Designing a minibinder for an ECF sigma factor

How does a small protein grip a surface that is both oily and charged? The site here, on an ECF-subfamily RNA polymerase sigma-24 subunit from Odoribacteraceae, mixes leucines, phenylalanines and tyrosines with lysines and arginines. A binder has to cover the nonpolar patches without stranding charged groups away from water or a partner.

The target, possibly one domain of the full protein: MNKEILFEDIRCGNLSAFEALFRQYYPSMCVIAGKLVANREVAEDIVQDVFIRLWEKKAEYDKIPDFRTFLYVAVRNLCYNYLRDKKKTIDFSQIELSDKQLSFQEQLIQEETYRLISNAIAELPVQSGKIMRLALEGKQNKEISEILGIAVTTVKTLKYNALKMLKNSLKGYFPVLLYILFRKK

The starting 64-residue minibinder: MSREDLRLLAIYVIGSQPGPLFGGKITEKEVKKYAKIVQKEFPGADKKEVEEIIRELFEEMNNF

Here is the predicted structure of the unmutated complex.
């Protein structure tokens, strides 16, 4: 069940397979679209449109060997189309979008995605869960070591094991977790 | 496409692929595998830059 969504199942109209694809990739694609268009409502609409188009036109595709690449290309293309059309519609306010864009991306990640990540972390062994929460706050290994009273090497080991468990439990949300952990502040 | 956009895409590619998580295995084979996926999406991206970004992410994850 982990990585085994087959396009042929979706092509044949298997709704459970399509729902699994949506759950696996929708949050990651919303983060990417949000980065590109800097408008939460538009980013969500674009990503939803990509999935709707896939479902409606599933019989027209010969095969989709890599869902992640297919979805990314479709999302990127629609984002660029939006930006091109927006440029024609908005004459003088376009220069100010970059600051608002950063805030919008944080909003896209926040509520539902953080809740799902938090729930997955709550299922980790207690010490690993504490380490991951501190890491999400931006704490470095040395700071975590000092706060928890454990060796830095122990922090690294437990962190690695936690990421292995979270990769399995978060599936399509795992790239979003990595983005949060490795984003620049 | 900026270096930050390439970094975001590389994070997405690395997190989406099946296989071993970082921290136990860092190989040039894995770096080139992920770089190939990124370059397929963005053929104009500099090969050296993409590989560099992926190595940086591997190191950050292992020291993370």
């Amino acid at each position: 069940m982990n990585k085994e969504i087959l396009f042929e199942d979706i092509r044949c109209g298997n709704l459970s397979a399509f729902e699994a694809l949506f759950r696996q990739y929708y949050p990651s694609m919303c983060v990417i679209a949000g980065k590109l268009v800097a408008n939460r409502e538009v980013a969500e609409d674009i990503v939803q449109d990509v999935f709707i188009r896939l479902w409606e036109k599933k019989a027209e595709y010969d095969k989709i060997p890599d869902f992640r690449t297919f979805l990314y290309v479709a999302v990127r293309n629609l984002c660029y189309n939006y930006l091109r059309d927006k440029k024609k519609t908005i004459d003088f306010s376009q220069i100010e979008l970059s600051d608002k864009q950063l805030s919008f991306q944080e909003q896209l990640i926040q509520e539902e995605t953080y809740r799902l990540i938090s729930n997955a972390i709550a299922e980790l062994p207690v010490q690993s869960g504490k380490i991951m929460r501190l890491a999400l706050e931006g704490k470095q290994n040395k700071e975590i070591s000092e706060i928890l009273g454990i060796a830095v090497t122990t922090v690294k080991t437990l962190k690695y094991n936690a990421l292995k468990m979270l990769k399995n439990s978060l599936k399509g949300y795992f790239p979003v977790l990595l983005y949060i952990l490795f984003r620049k502040k | 496409m900026s270096r930050e956009d390439l970094r975001l895409l590389a994070i997405y590619v690395i997190g989406s692929q099946p296989g071993p998580l970082f921290g136990g295995k860092i190989t040039e084979k894995e770096v080139k595998k992920y770089a190939k996926i990124v370059q397929k999406e963005f053929p104009g991206a500099d090969k050296k830059e993409v590989e560099e970004i992926i190595r940086e992410l591997f190191e950050e994850m292992n020291n993370f």

All structures and binding effects described here are computed predictions, and none is a laboratory measurement. Each round alters the incumbent, the best design so far, and a swap carries forward only if the variant improves on it. Swapped residues always belong to the binder.

1. If E4→R is made in helix 1, the binder is predicted to bind about equally well. The glutamate only grazes target K184, and the arginine finds no lasting partner. Binder D5 gains a salt bridge to target R76 and the loop trades some contacts, without a net benefit.

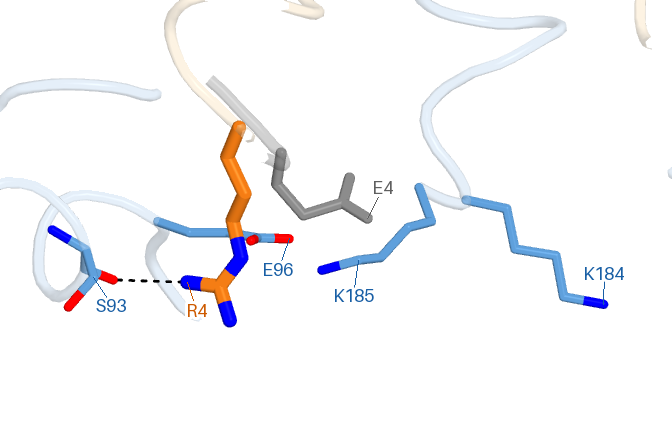
E4→R, with the old side chain in gray, the new one in orange, and target S93, E96, K184 and K185 in blue. Throughout, dashed lines are the polar contacts of just the one model drawn; the text goes by what most predictions agree on, which may be fewer bonds.

2. Carrying S16→R in helix 1, the modelled complex appears as stable as the incumbent. The serine rests against target R68, whereas the arginine just brushes target P175 in a shifted pose. The serine's contact seems dispensable.

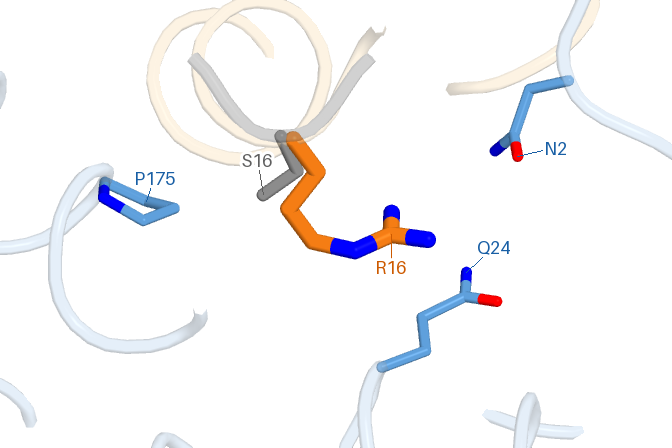
S16→R with target N2, Q24 and P175, the old binder overlaid on the new pose.

3. Here E4→D is examined, and predicted binding is essentially unaffected. The shorter acid gives up the faint contact with target K184. With either charge tolerated, position 4 probably contributes little.

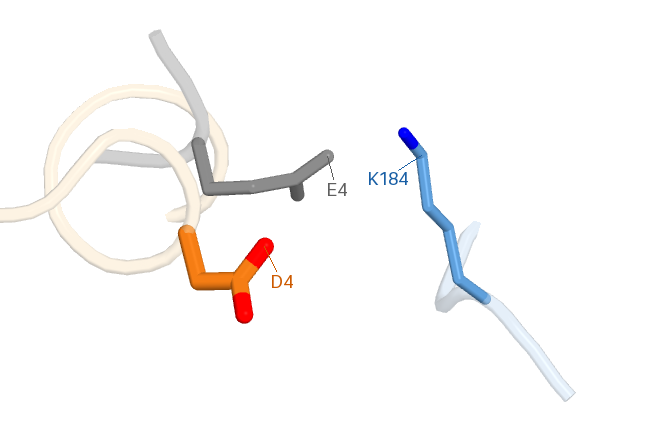
E4→D with target K184.

4. For I14→D in helix 1, predicted affinity is lower than the incumbent's. The isoleucine only skims target K167, and the variant cannot be placed reliably on the target, so contacts offer no explanation. Aspartate, a poor helix former, may unsettle the binder itself.

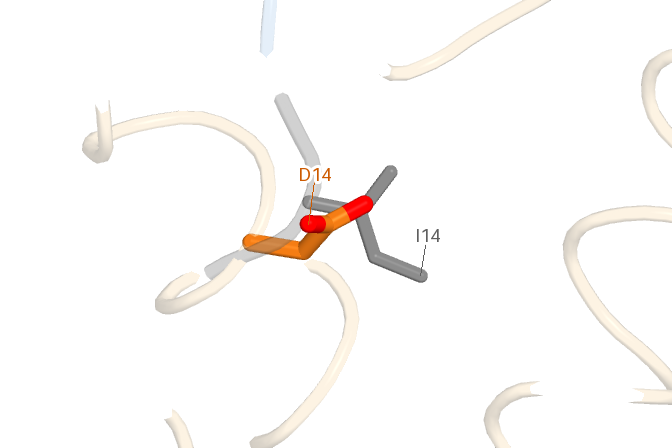
I14→D overlaid on the earlier design's pose, with no target residue near enough to draw.

5. If G15→W is made in helix 1, the binder is expected to bind about as well as before. The glycine lies lightly against target K167, F174, P175 and L178, while the tryptophan settles onto F174 and other helix 1 residues pick up contacts. There is evidently room for a large ring, but no clear reward.

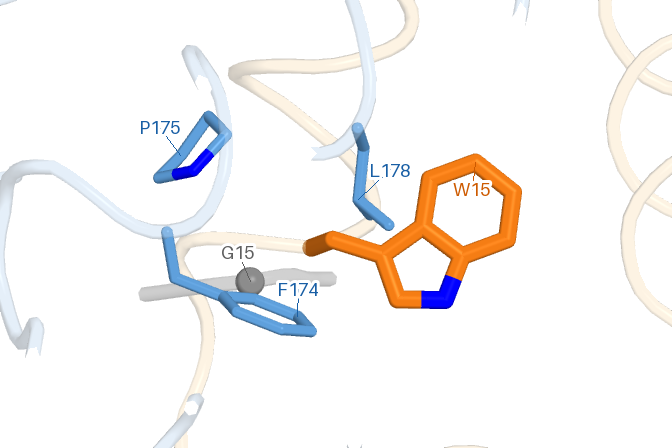
G15→W with target F174, P175 and L178.

6. With L21→E in the loop after helix 1, the computed complex looks as stable as the incumbent. The leucine nestles against target L163 and F174, and the glutamate holds on to neither. The pose shifts and binder F22 takes over at F174, which may compensate. The starting design is still the incumbent.

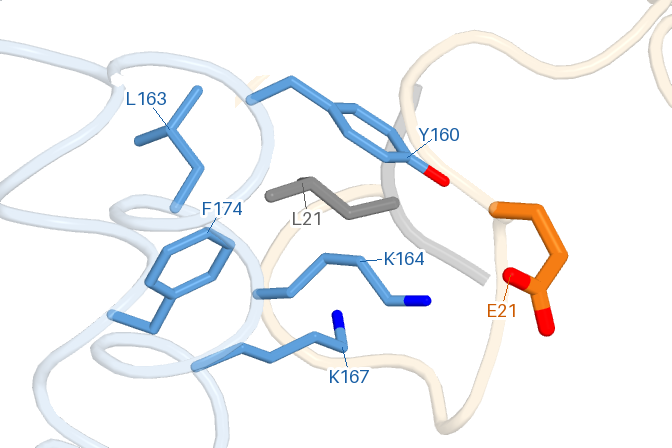
L21→E with target Y160, L163, K164, K167 and F174.

7. This round examines F64→Q at the binder's C-terminus, and predicted binding is enhanced. The phenylalanine lies against target K159, L163, L181 and F182, with its backbone hydrogen-bonded to N141 and K159. The glutamine keeps a backbone link to N141 and hydrogen-bonds to K159 and the backbone of L181. Meanwhile, binder F22 moves onto target L178 and F182. A plausible reading is that the amide satisfies polar groups while another ring covers the oily patch. Q64 is kept.

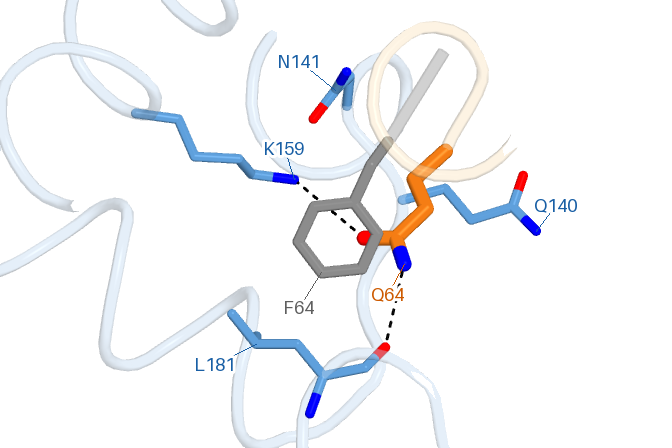
F64→Q with target Q140, N141, K159 and L181, the old binder overlaid on the new pose.

8. Carrying the loop swaps G23→M and F42→D, the modelled complex appears less stable than the incumbent. The methionine reaches target Y160 and L163, where glycine hardly met Y160, but the aspartate loses the phenylalanine's hold on target Y72 and R76. In the shifted pose, binder F22 leaves its patch and binder R7 approaches the like-charged target K184. Losing the ring at 42 is a likely cost, though this round cannot separate the swaps.

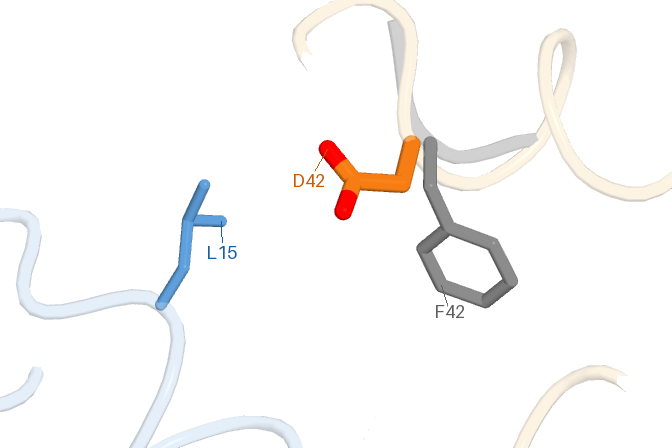
F42→D with target L15, the old binder overlaid on the new pose.

9. For F42→Y alone, predicted affinity is lower. The phenylalanine sits against target Y72 and R76, while the tyrosine makes only glancing contact with R76 and Y80. The added hydroxyl needs space and a polar partner, and it may keep the ring from seating.

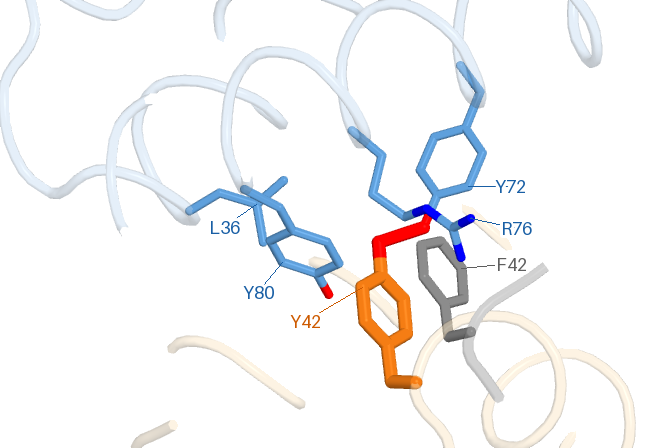
F42→Y with target L36, Y72, R76 and Y80.

10. If Y12→I in helix 1 and E41→N in helix 2 are made together, the binder is predicted to bind worse. The tyrosine spans target M29, I32, R68, Y72 and P175 and hydrogen-bonds to the R68 backbone; isoleucine reaches only I32 and Y72. At position 41, a backbone hydrogen bond to target R76 gives way to faint contact with T69 and V73. The smaller side chain at 12 probably leaves a gap, but either swap could be responsible.

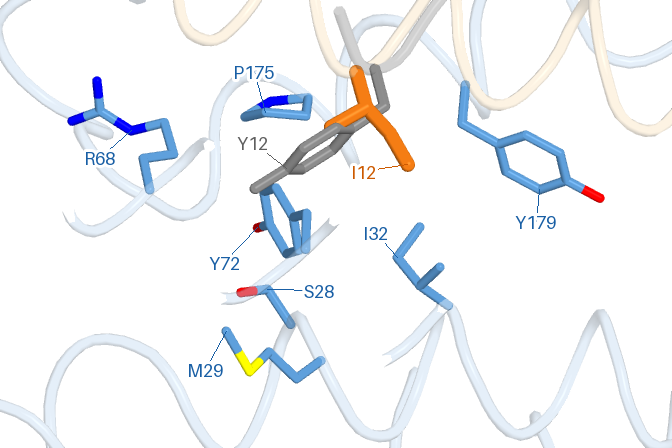
Y12→I with target M29, I32, R68, Y72 and P175.

11. Here I14→M is examined, and predicted binding is diminished. Both side chains merely graze target K167, and although binder L21 loses touch with target K164, the contacts explain little. Since aspartate also fares worse, isoleucine's shape may support the binder's own fold.

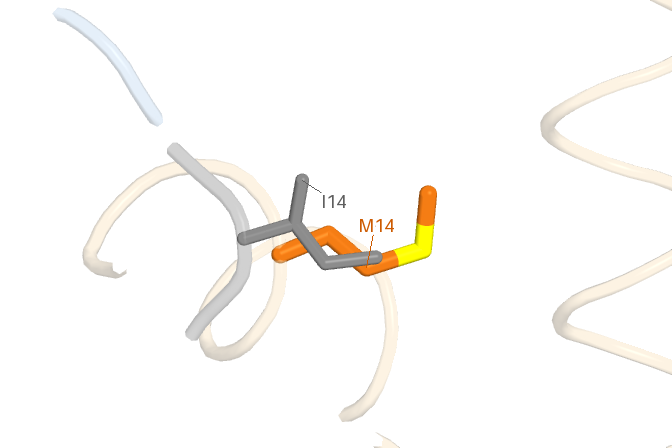
I14→M, with no target residue near enough to draw.

12. The variant with E60→R in helix 3 has lower predicted affinity. The glutamate scarcely meets target F182, whereas the arginine lies along F182 and K185 and hydrogen-bonds to the backbones of F182 and K184. However, binder I11 and F22 both lose target F182, and F22 also leaves L178. The new polar bonds may not repay the lost nonpolar contact.

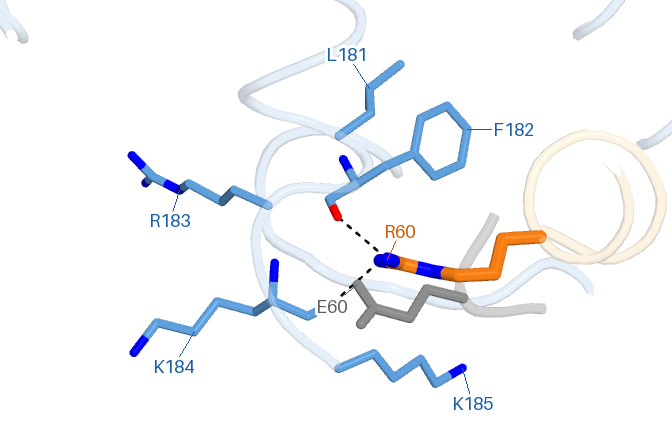
E60→R with target L181, F182, R183, K184 and K185.

13. If D5→E is made in helix 1, the binder is expected to bind better. The aspartate rests only on target L36. The glutamate keeps that contact, forms a salt bridge with target R76 and hydrogen-bonds to Y72 and Y80. The charge is unchanged, so the gain probably comes from reach: an extra methylene delivers the carboxylate to its partners. E5 joins Q64 in the incumbent.

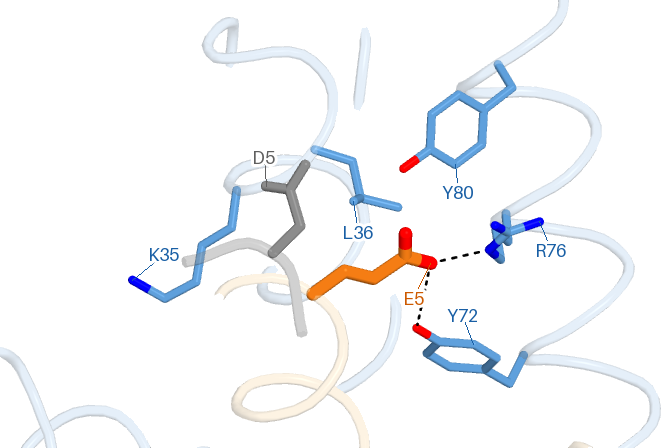
D5→E with target K35, L36, Y72, R76 and Y80.

14. Carrying F42→Y, now alongside E5, the modelled complex appears less stable than the incumbent. The phenylalanine presses on target Y72 and V73, while the tyrosine only brushes R76. This echoes round 9 and strengthens the inference that the hydroxyl fits poorly here.

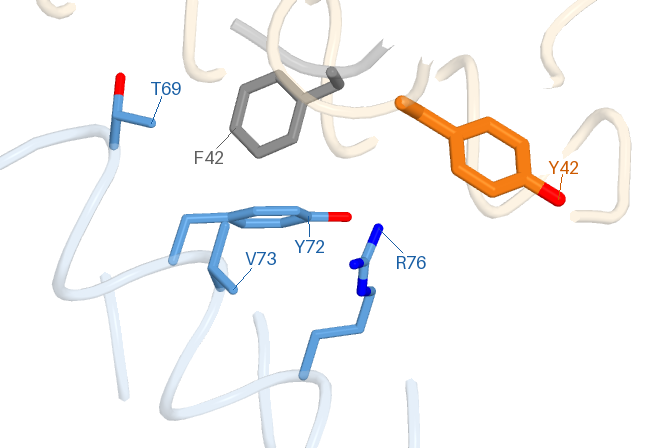
F42→Y with target T69, Y72, V73 and R76.

15. This round examines F22→S in the loop with M61→I in helix 3, and predicted binding is enhanced. By now F22 only skims target Y160, and the serine makes a backbone hydrogen bond to it. The isoleucine keeps the methionine's contact with target F182 but gives up L163 and a backbone bond to K159. Elsewhere, binder E41 loses both an unfavorable approach to target D66 and a salt bridge to R68. The gain may reflect this wider resettling, and neither swap can be credited alone. Both are kept.

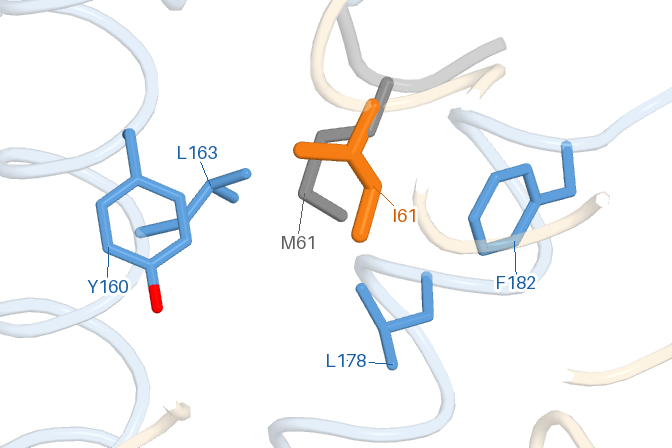
M61→I with target Y160, L163, L178 and F182.

The best design overall combines D5→E, F22→S, M61→I and F64→Q. It is predicted to bind far better than the start, and its interface is modelled with confidence.

Its sequence: MSREELRLLAIYVIGSQPGPLSGGKITEKEVKKYAKIVQKEFPGADKKEVEEIIRELFEEINNQ

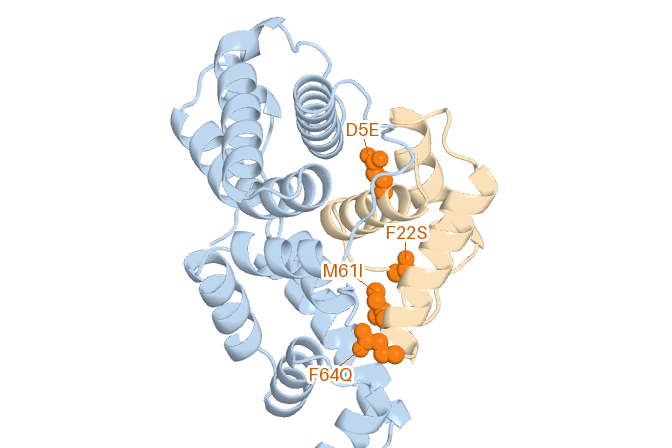
The whole final complex, with the target in pale blue, the binder in pale orange and side chains that differ from the start as orange spheres.

So what does this target want? The predictions favor a helix with a nonpolar face: binder L8, L9, I11 and Y12 together cover target I32, L36, Y72, P175, L178 and Y179, although none of them is swapped on its own. Beside that face, they favor glutamate at position 5, long enough to reach target R76 and Y80, and phenylalanine at 42, against target Y72, V73 and R76.

Across the site, binder L57, E60 and I61 gather around target F182, and a polar glutamine at 64 is preferred to phenylalanine beside target K159. The loop after helix 1 holds target Y160 and K167 through backbone hydrogen bonds. Serine at 22 and isoleucine at 61 are supported only as a pair, while positions 4, 15, 16 and 21 tolerate the swaps tried.

The predictions argue against tyrosine at 42, aspartate or methionine in place of I14, and arginine at 60, despite the contacts it adds. Aspartate at 42 and a smaller side chain at 12 also look risky, though each is seen only alongside another swap.